The starting design is an 85-residue minibinder that lays a strand and a helix against a papain-family (peptidase C1A) protein from weevils, the Curculionidae. All structures and binding effects described here are computed, not measured.

Target sequence: MNKSDAFAIENSGESYVDIAEADEKGLELAIATLGPVAAAIDASKDGFQFYSDGIYYDPDCGRTQAEMNHAVLVVGYGQEPNGQKYWLVKNSYGPQWGIGGYVRMAKDANNHCGIANEASYPLV

Starting binder sequence: SSPPLRIHIEEKMVPKLADILLRMARYAIELGENAVIEVYITRKLAKKFAKIFKEKAKDHPELVEFVKKNVRYIGPGGEELDVLN

The predicted pose of the binder on its target:
């Protein structure tokens, strides 16, 4: 999947919020105060493809803009009782994948899988 | 420093910008955190925003102070605008 085909996020000609590259604090602020945010990730690792539950973390997941290859919707965030933080991410692999079609991706883990690299929210 | 969250505003969203900044301020203050926010806006629209924001925020001095400290306004030429004094 070409990055440009998956990440045609810049379609608003008027008003929008842009999260600076790798800024997970900005992404959190946007989700908390605006709503779900379109983002891009590196979804190329087998752990993502076969994700079923838990918090997804792969130290080899790409974090650079060139490694982003899959568009997702970040709909929320949370924290497990053990202190581990996660982004709640809606995927496009159907409801049988992951947790009802969702994945919990490591949050505040140094921009894991590039979650904050190409995030934006159109204002309508 | 942290990278900025960037908000791009055209005319129809000027009233909503005030609500957005107040919501962002309240959230960040509750967490005990600062924010780095840049608002990309024309000088004309910034004047309209300032009037709306001052009215909506008149009873919330702590939110006003947060916005004054954490938000910068950037004009079309990249110049920083003095919007809330």
């Amino acid at each position: 999947m070409n990055k440009s085909d998956a990440f045609a996020i810049e379609n608003s000609g008027e008003s929008y919020v842009d999260i600076a590259e790798a800024d997970e604090k900005g992404l959190e602020l946007a989700i908390a105060t605006l709503g779900p945010v379109a983002a891009a990730i590196d979804a190329s690792k087998d752990g993502f493809q076969f994700y079923s539950d838990g918090i997804y973390y792969d130290p080899d997941c790409g974090r650079t803009q060139a490694e982003m290859n899959h568009a997702v919707l970040v709909v929320g965030y949370g924290q497990e009782p053990n202190g581990q933080k996660y982004w709640l991410v809606k995927n496009s692999y159907g409801p049988q994948w992951g947790i009802g079609g969702y994945v919990r991706m490591a949050k505040d883990a140094n921009n894991h899988c590039g979650i904050a690299n190409e995030a934006s929210y159109p204002l309508v | 420093s942290s990278p900025p969250l960037r908000i791009h505003i055209e005319e129809k969203m000027v009233p909503k910008l005030a609500d957005i900044l107040l919501r962002m301020a309240r959230y960040a203050i509750e967490l005990g955190e600062n924010a780095v926010i840049e608002v990309y806006i024309t000088r004309k629209l910034a004047k309209k925003f300032a009037k709306i924001f001052k009215e909506k925020a008149k009873d919330h001095p702590e939110l006003v102070e947060f916005v004054k400290k954490n938000v910068r306004y950037i004009g079309p030429g990249g110049e920083e605008l003095d919007v809330l004094n």

The binder's first strand pairs with a target strand through backbone hydrogen bonds, R6 to target D18 and H8 to target Y16, while binder L5 and I7 cover target V17. Along the binder's first helix, I20, R23, M24 and Y27 face a largely nonpolar patch formed by target L29, A32, T33, L34 and L123. Each trial makes replacements in the parent sequence, the best design up to that point.

Trial 1 combines E33M and D59N, at binder loop positions that have no lasting contact with the target. The predicted affinity of this variant exceeds that of the parent sequence, and both replacements are carried forward. M33 lies against target E28 and L29, while N59 remains out of contact. Methionine probably helps by covering the leucine and removing a negative charge near target E28, although the two replacements are not separated.

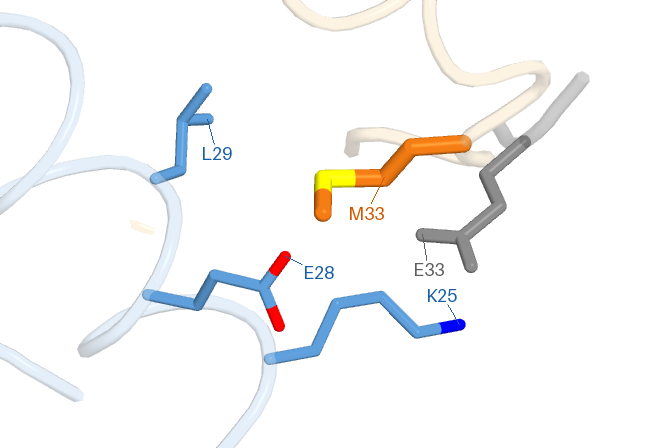
E33M beside target K25, E28 and L29, with the old side chain in gray, the new one in orange and target residues in blue. Throughout, dashed lines are the polar contacts of just the one model drawn; only those that persist from model to model count as bonds in the text.

Trial 2 makes I9L in the binder's strand and M13Y in its helix. I9 only grazes target S15 and L123, whereas M13 rests against S15, L123 and V124. The variant is expected to bind far more weakly, so the parent sequence stays. No reliable bound arrangement emerges. A rigid tyrosine ring may crowd the site, or leucine may seat the strand differently from the β-branched isoleucine.

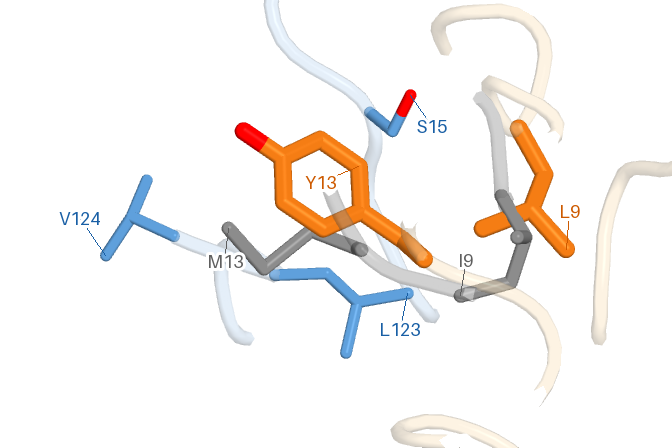
M13Y and I9L with target S15, L123 and V124.

Trial 3 pairs R23E with M33Y. Binder R23 lies along target T33 and hydrogen-bonds to its backbone, and binder M33 covers target E28 and L29. Given these replacements, the model expects greatly diminished binding, and neither is kept. E23 still touches T33 but loses the hydrogen bond, since a carboxylate cannot donate one as arginine does. Y33 meets target K25, G26 and L29, and the binder moves, pulling its L5 off target V17. Either replacement could be responsible.

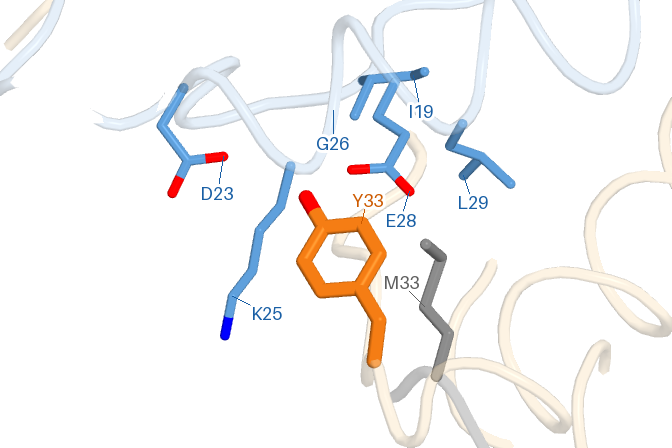
M33Y among target I19, D23, K25, G26, E28 and L29.

Trial 4 introduces P3M and R6K. Binder P3 sits against target A20 and D23, and R6 forms a salt bridge with target D18 alongside its backbone bond. The computed outcome is a large loss, and the parent sequence stands. M3 keeps the same neighbors and K6 keeps the backbone bond, but the salt bridge disappears and the binder settles differently. Losing proline's rigidity just ahead of the strand may matter as much as losing the charge pair.

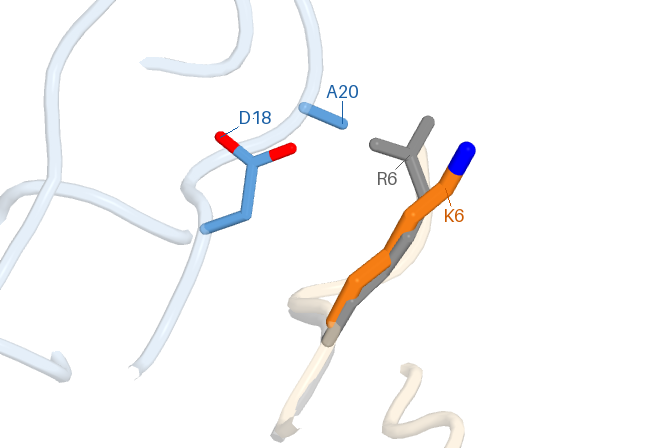
R6K with target D18 and A20.

Trial 5 makes the single replacement L5Q, at a binder strand residue that contacts target V17, I19, G26 and L29. Introducing it sharply lowers the predicted affinity, and leucine is retained. The model cannot place the variant with any certainty. A polar amide among these nonpolar groups would probably give up its water without finding hydrogen-bond partners.

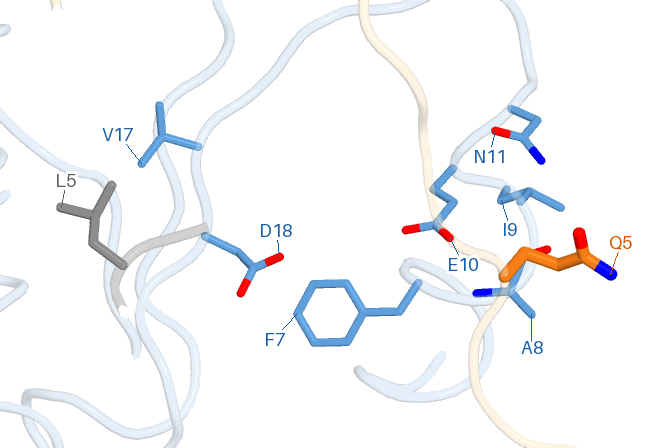
L5Q laid onto the earlier design's pose, with target residues including V17 and D18.

Trial 6 tests R23F with M33K, replacing the binder's arginine at target T33 and its methionine at target E28 and L29. As a result, predicted affinity decreases steeply, and both are discarded. There is no dependable model of the complex. Phenylalanine cannot supply the arginine's hydrogen bond, and lysine would bring a charge next to L29, so either could contribute.

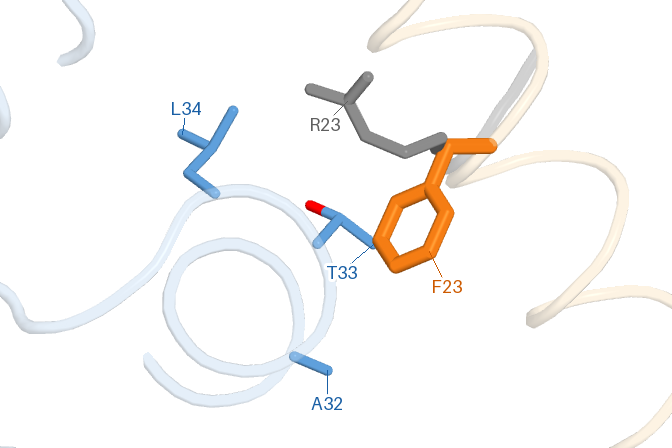
R23F laid onto the earlier design's pose, with target A32, T33 and L34.

Trial 7 combines E10A and M24W. Binder E10, in a loop, touches target E14 and has a backbone hydrogen bond with S15, while binder M24 nestles among target L29, T33 and L34. The modelled affinity trails that of the parent sequence by a wide margin, and the variant is dropped. Its position on the target is unresolved. Tryptophan may be too bulky for the space methionine fills, though a contribution from E10A cannot be excluded.

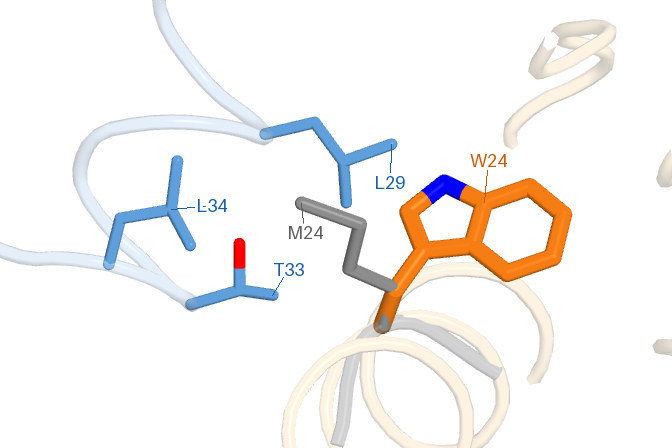
M24W with target L29, T33 and L34.

Trial 8 makes A35V, at a binder loop residue that just brushes target L29. The variant is predicted to show stronger binding, and it becomes the parent sequence. V35 now makes proper contact with L29, and its two extra carbons likely bury more of that leucine. Binder L5 loses touch with L29, and R6 gives up its salt bridge with target D18, which suggests that this charge pair is dispensable.

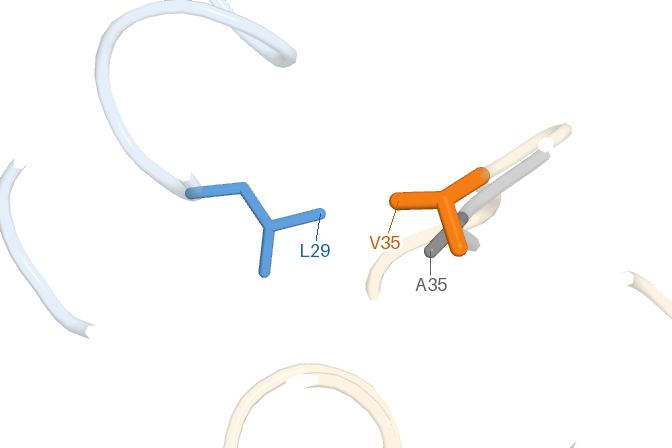
A35V with target L29.

Trial 9 pairs E10G with M33E. Binder E10 adjoins target E14 and S15, and binder M33 lies over target E28 and L29. Given this pair, the model expects diminished binding, and the parent sequence is unchanged. G10 keeps the backbone bond with S15 but loses E14, while E33 only skims target K25. Binder L5 regains L29. The result agrees with the idea that methionine at position 33 helped in trial 1, although glycine may also loosen the loop.

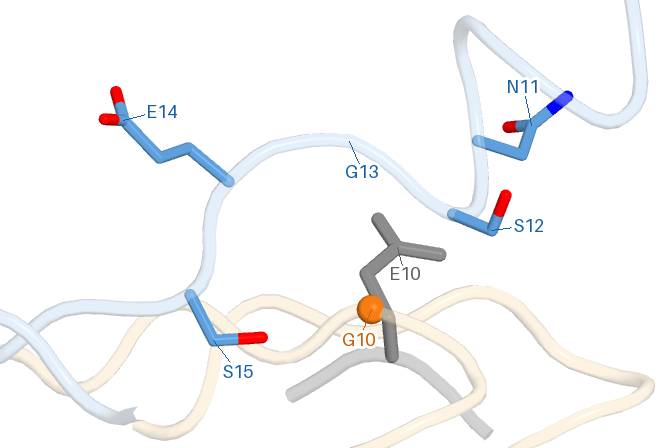
E10G with target N11, S12, G13, E14 and S15.

Trial 10 introduces I29K, at a binder helix position with no persistent target contact, and M33I, at the methionine covering target E28 and L29. The predicted outcome is a loss, and neither replacement is adopted. K29 stays clear of the target, and I33 touches target K25, E28 and L29. Binder A28 gains contact with L29, but binder Y27 loses both E28 and L29, including its hydrogen bond to E28. The branched isoleucine may disturb the tyrosine, or lysine may alter the helix that carries it.

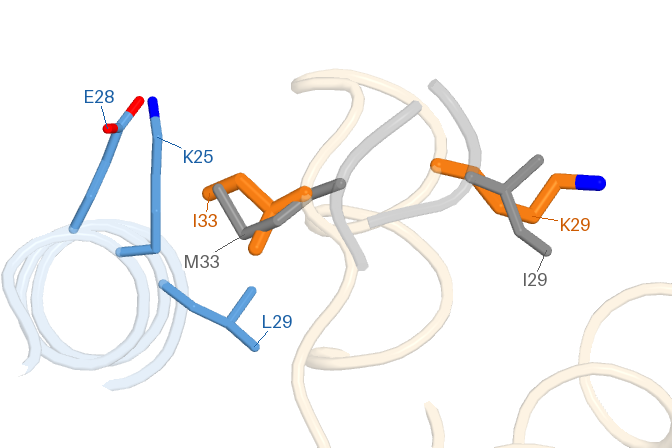
M33I and I29K with target K25, E28 and L29.

Trial 11 makes P4K and M13F. Binder P4 lightly touches target A20, and M13 contacts target S15, L123 and V124. Introducing the pair lowers the computed affinity, so it is set aside. K4 adds backbone hydrogen bonds with target A20 and D23, and F13 keeps the methionine's partners. However, binder P3 leaves A20 and D23 for K25, and binder M33 loses target E28. This rearrangement may outweigh the new bonds, or an aromatic ring may fit poorly at position 13.

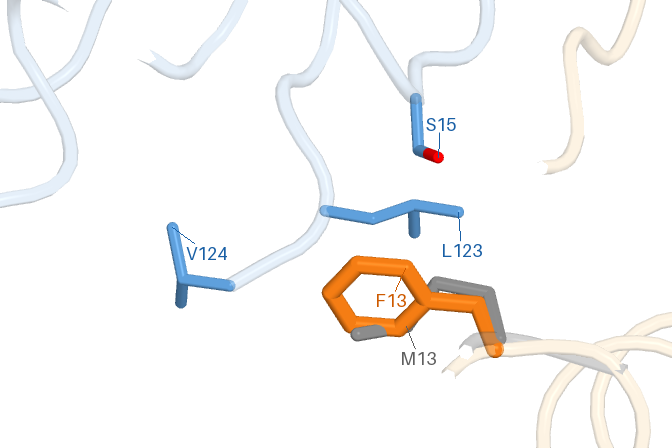
M13F with target S15, L123 and V124.

Trial 12 makes E10N, at the binder loop residue that touches target E14 and bonds through its backbone to S15. Predicted affinity holds at about the same level, and the parent sequence keeps E10. N10 preserves that bond and adds side-chain hydrogen bonds to target S15 and the backbone of G13. The new bonds may simply replace ones made to water, leaving little net gain.

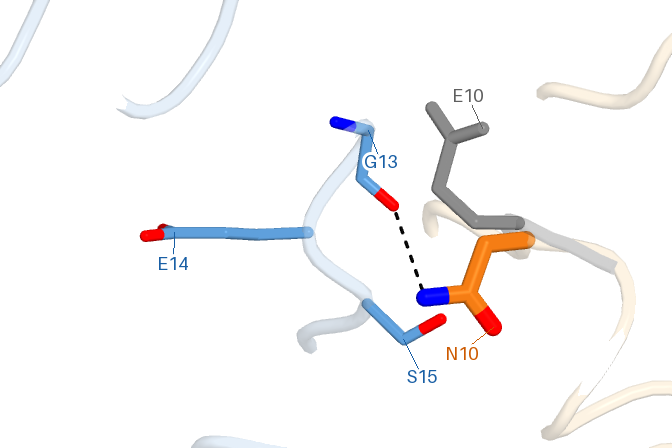
E10N with target G13, E14 and S15.

Trial 13 tests I20E, at a binder helix residue that rests on target L34 and L123. The predicted affinity falls far short of that of the parent sequence, and isoleucine stays. No convincing complex is obtained. The likely cause is the cost of burying a carboxylate against two leucines, together with the loss of nonpolar contact.

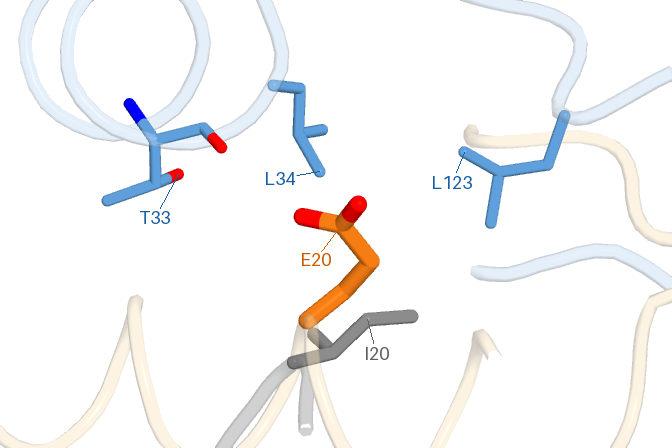
I20E with target T33, L34 and L123.

Trial 14 returns to L5Q, now in a parent sequence that carries V35 and whose L5 touches target V17 and G26. The variant is expected to bind much more weakly and is not retained. Its placement is again uncertain. The binder evidently needs a nonpolar side chain here even when V35 covers target L29.

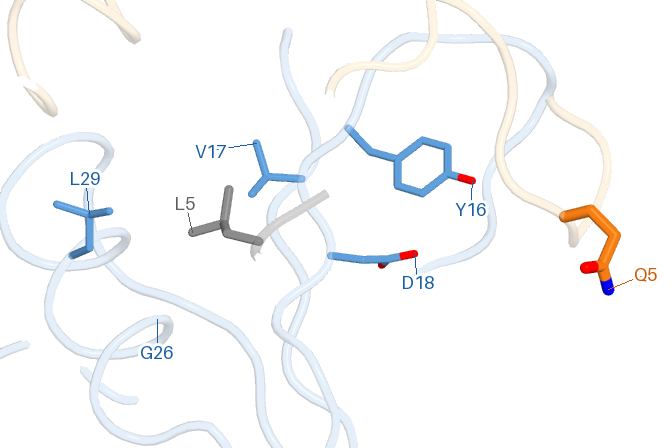
L5Q laid onto the earlier design's pose, with target Y16, V17, D18, G26 and L29.

Trial 15 makes M24L, at the binder methionine that contacts target L29, T33 and L34. Given this replacement, the model expects severely diminished binding, and methionine remains. L24 touches L29 and T33 but no longer reaches L34, and binder M33 comes away from target E28 and L29. Nonpolar character alone appears insufficient, and the site probably needs methionine's long, unbranched chain.

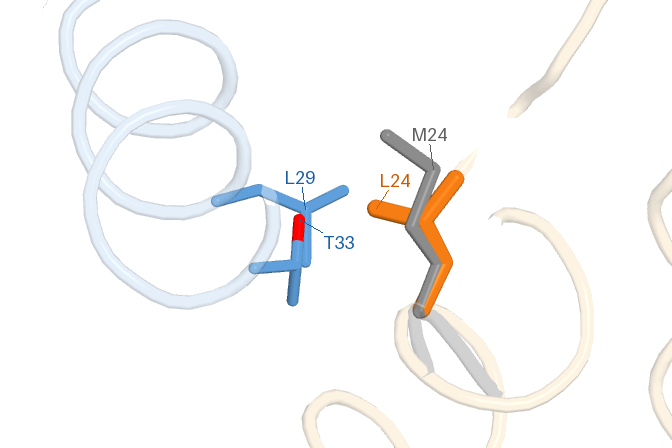
M24L with target L29 and T33, the old binder laid onto the new pose.

Trial 16 combines I9L and K12R. Binder I9 has only marginal contact with target S15 and L123, and K12 has no stable target partner in this parent sequence. The computed outcome is a large loss, and the pair is rejected. L9 forms a backbone hydrogen bond with S15, while R12 stays out of contact. The binder slides: its L5 trades target V17 for I19 and L27, and its P3 leaves target A20 and D23. The strand pairing seems to have changed, which casts suspicion on I9L, also present in trial 2.

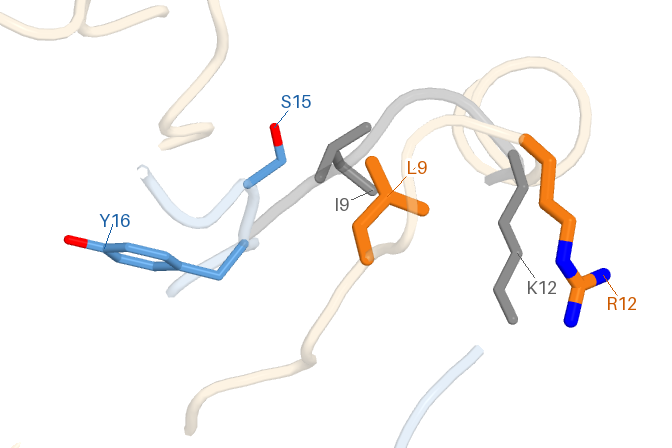
I9L and K12R with target S15 and Y16, the old binder laid onto the new pose.

Trial 17 makes M24A and Y27L in the binder's helix. M24 contacts target L29, T33 and L34, while Y27 lies across target E28, L29, A32 and T33 and hydrogen-bonds to E28 and Y77. Introducing both greatly lowers the predicted affinity, and the parent sequence stands. The model finds no trustworthy way to seat the variant. Alanine presumably leaves a gap and leucine lacks tyrosine's hydroxyl, but their shares of the loss are unknown.

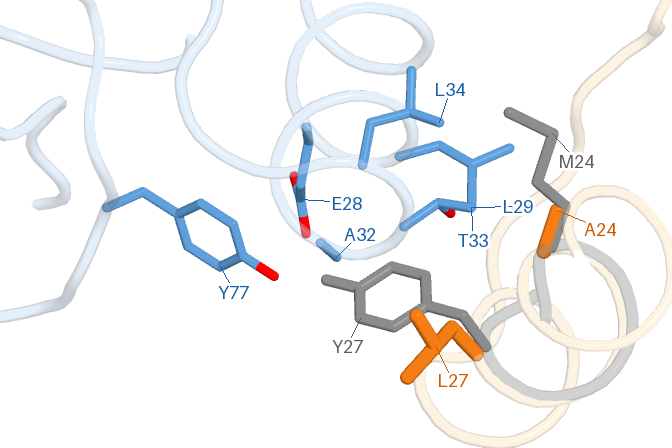
Y27L and M24A with target E28, L29, A32, T33, L34 and Y77.

Trial 18 pairs I9V with R23E. Binder I9 grazes target S15 and L123, and R23 hydrogen-bonds to the backbone of target T33. As a result of the pair, modelled affinity decreases sharply, and neither is carried forward. V9 only brushes S15, and E23 touches T33 without the bond. Binder R6 recovers its salt bridge with target D18, which does not compensate. The missing hydrogen bond, shared with trial 3, is a plausible cause, though valine may contribute.

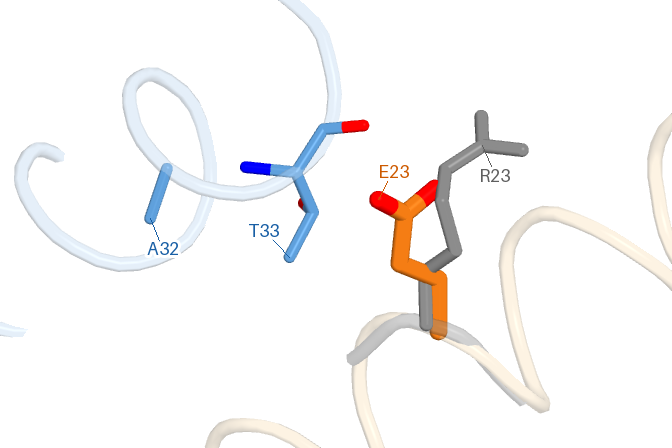
R23E with target A32 and T33.

Trial 19 introduces M13A and L31N, both in the binder's helix. M13 lies against target S15, L123 and V124, and L31 makes glancing contact with target E28. The predicted affinity exceeds that of the parent sequence, and both replacements are kept. A13 only skims S15 and N31 has no regular target contact, so their own contacts do not explain the gain. Binder K16 hydrogen-bonds to the backbone of target V124 in this design, and a smaller residue at position 13 may give it room. Asparagine may also suit an exposed position better than leucine.

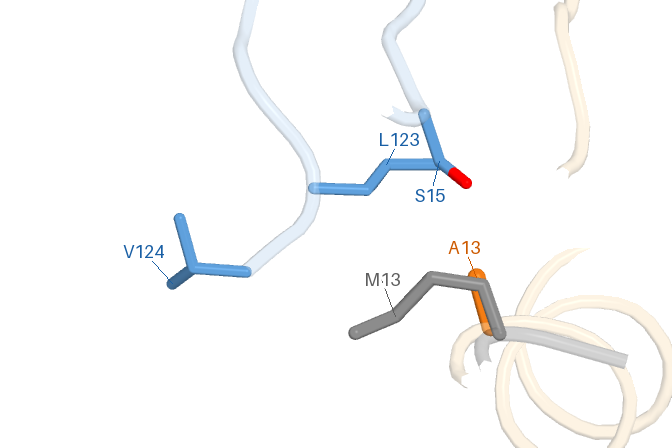
M13A with target S15, L123 and V124.

This variant is the best design overall. It carries M13A, L31N, E33M, A35V and D59N, has a confidently modelled interface, and is predicted to bind far better than the starting design.

Final binder sequence: SSPPLRIHIEEKAVPKLADILLRMARYAIENGMNVVIEVYITRKLAKKFAKIFKEKAKNHPELVEFVKKNVRYIGPGGEELDVLN

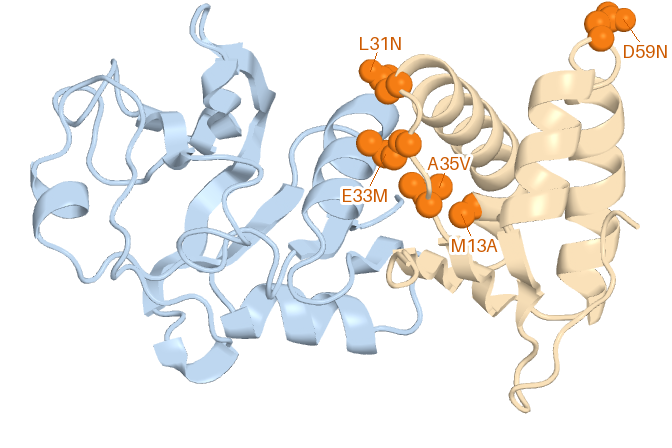
The final complex, with the target in pale blue, the binder in pale orange and side chains that differ from the start as orange spheres.

Against this target, the predictions favor a binder strand paired with target Y16 and D18, next to a closely fitted nonpolar surface. Binder positions 5 and 20 call for hydrophobic side chains, leucine over target V17 and isoleucine over target L34 and L123. Position 24 favors methionine, which reaches L34 where leucine does not, and valine at position 35 improves on alanine beside target L29. Evidence from paired replacements is less direct, but supports methionine at position 33, arginine at 23 for the backbone of target T33, tyrosine at 27 for target E28 and Y77, isoleucine at 9, and a small residue at 13. Position 10 tolerates asparagine as well as glutamate.

The predictions disfavor polar or charged groups at binder positions 5 and 20 and changes of shape at 24. Less certainly, they disfavor glutamate at 23 and aromatic rings at 13. Additional hydrogen bonds at the edge of the interface bring no predicted benefit in themselves, particularly when the strand or the nonpolar contacts move to accommodate them.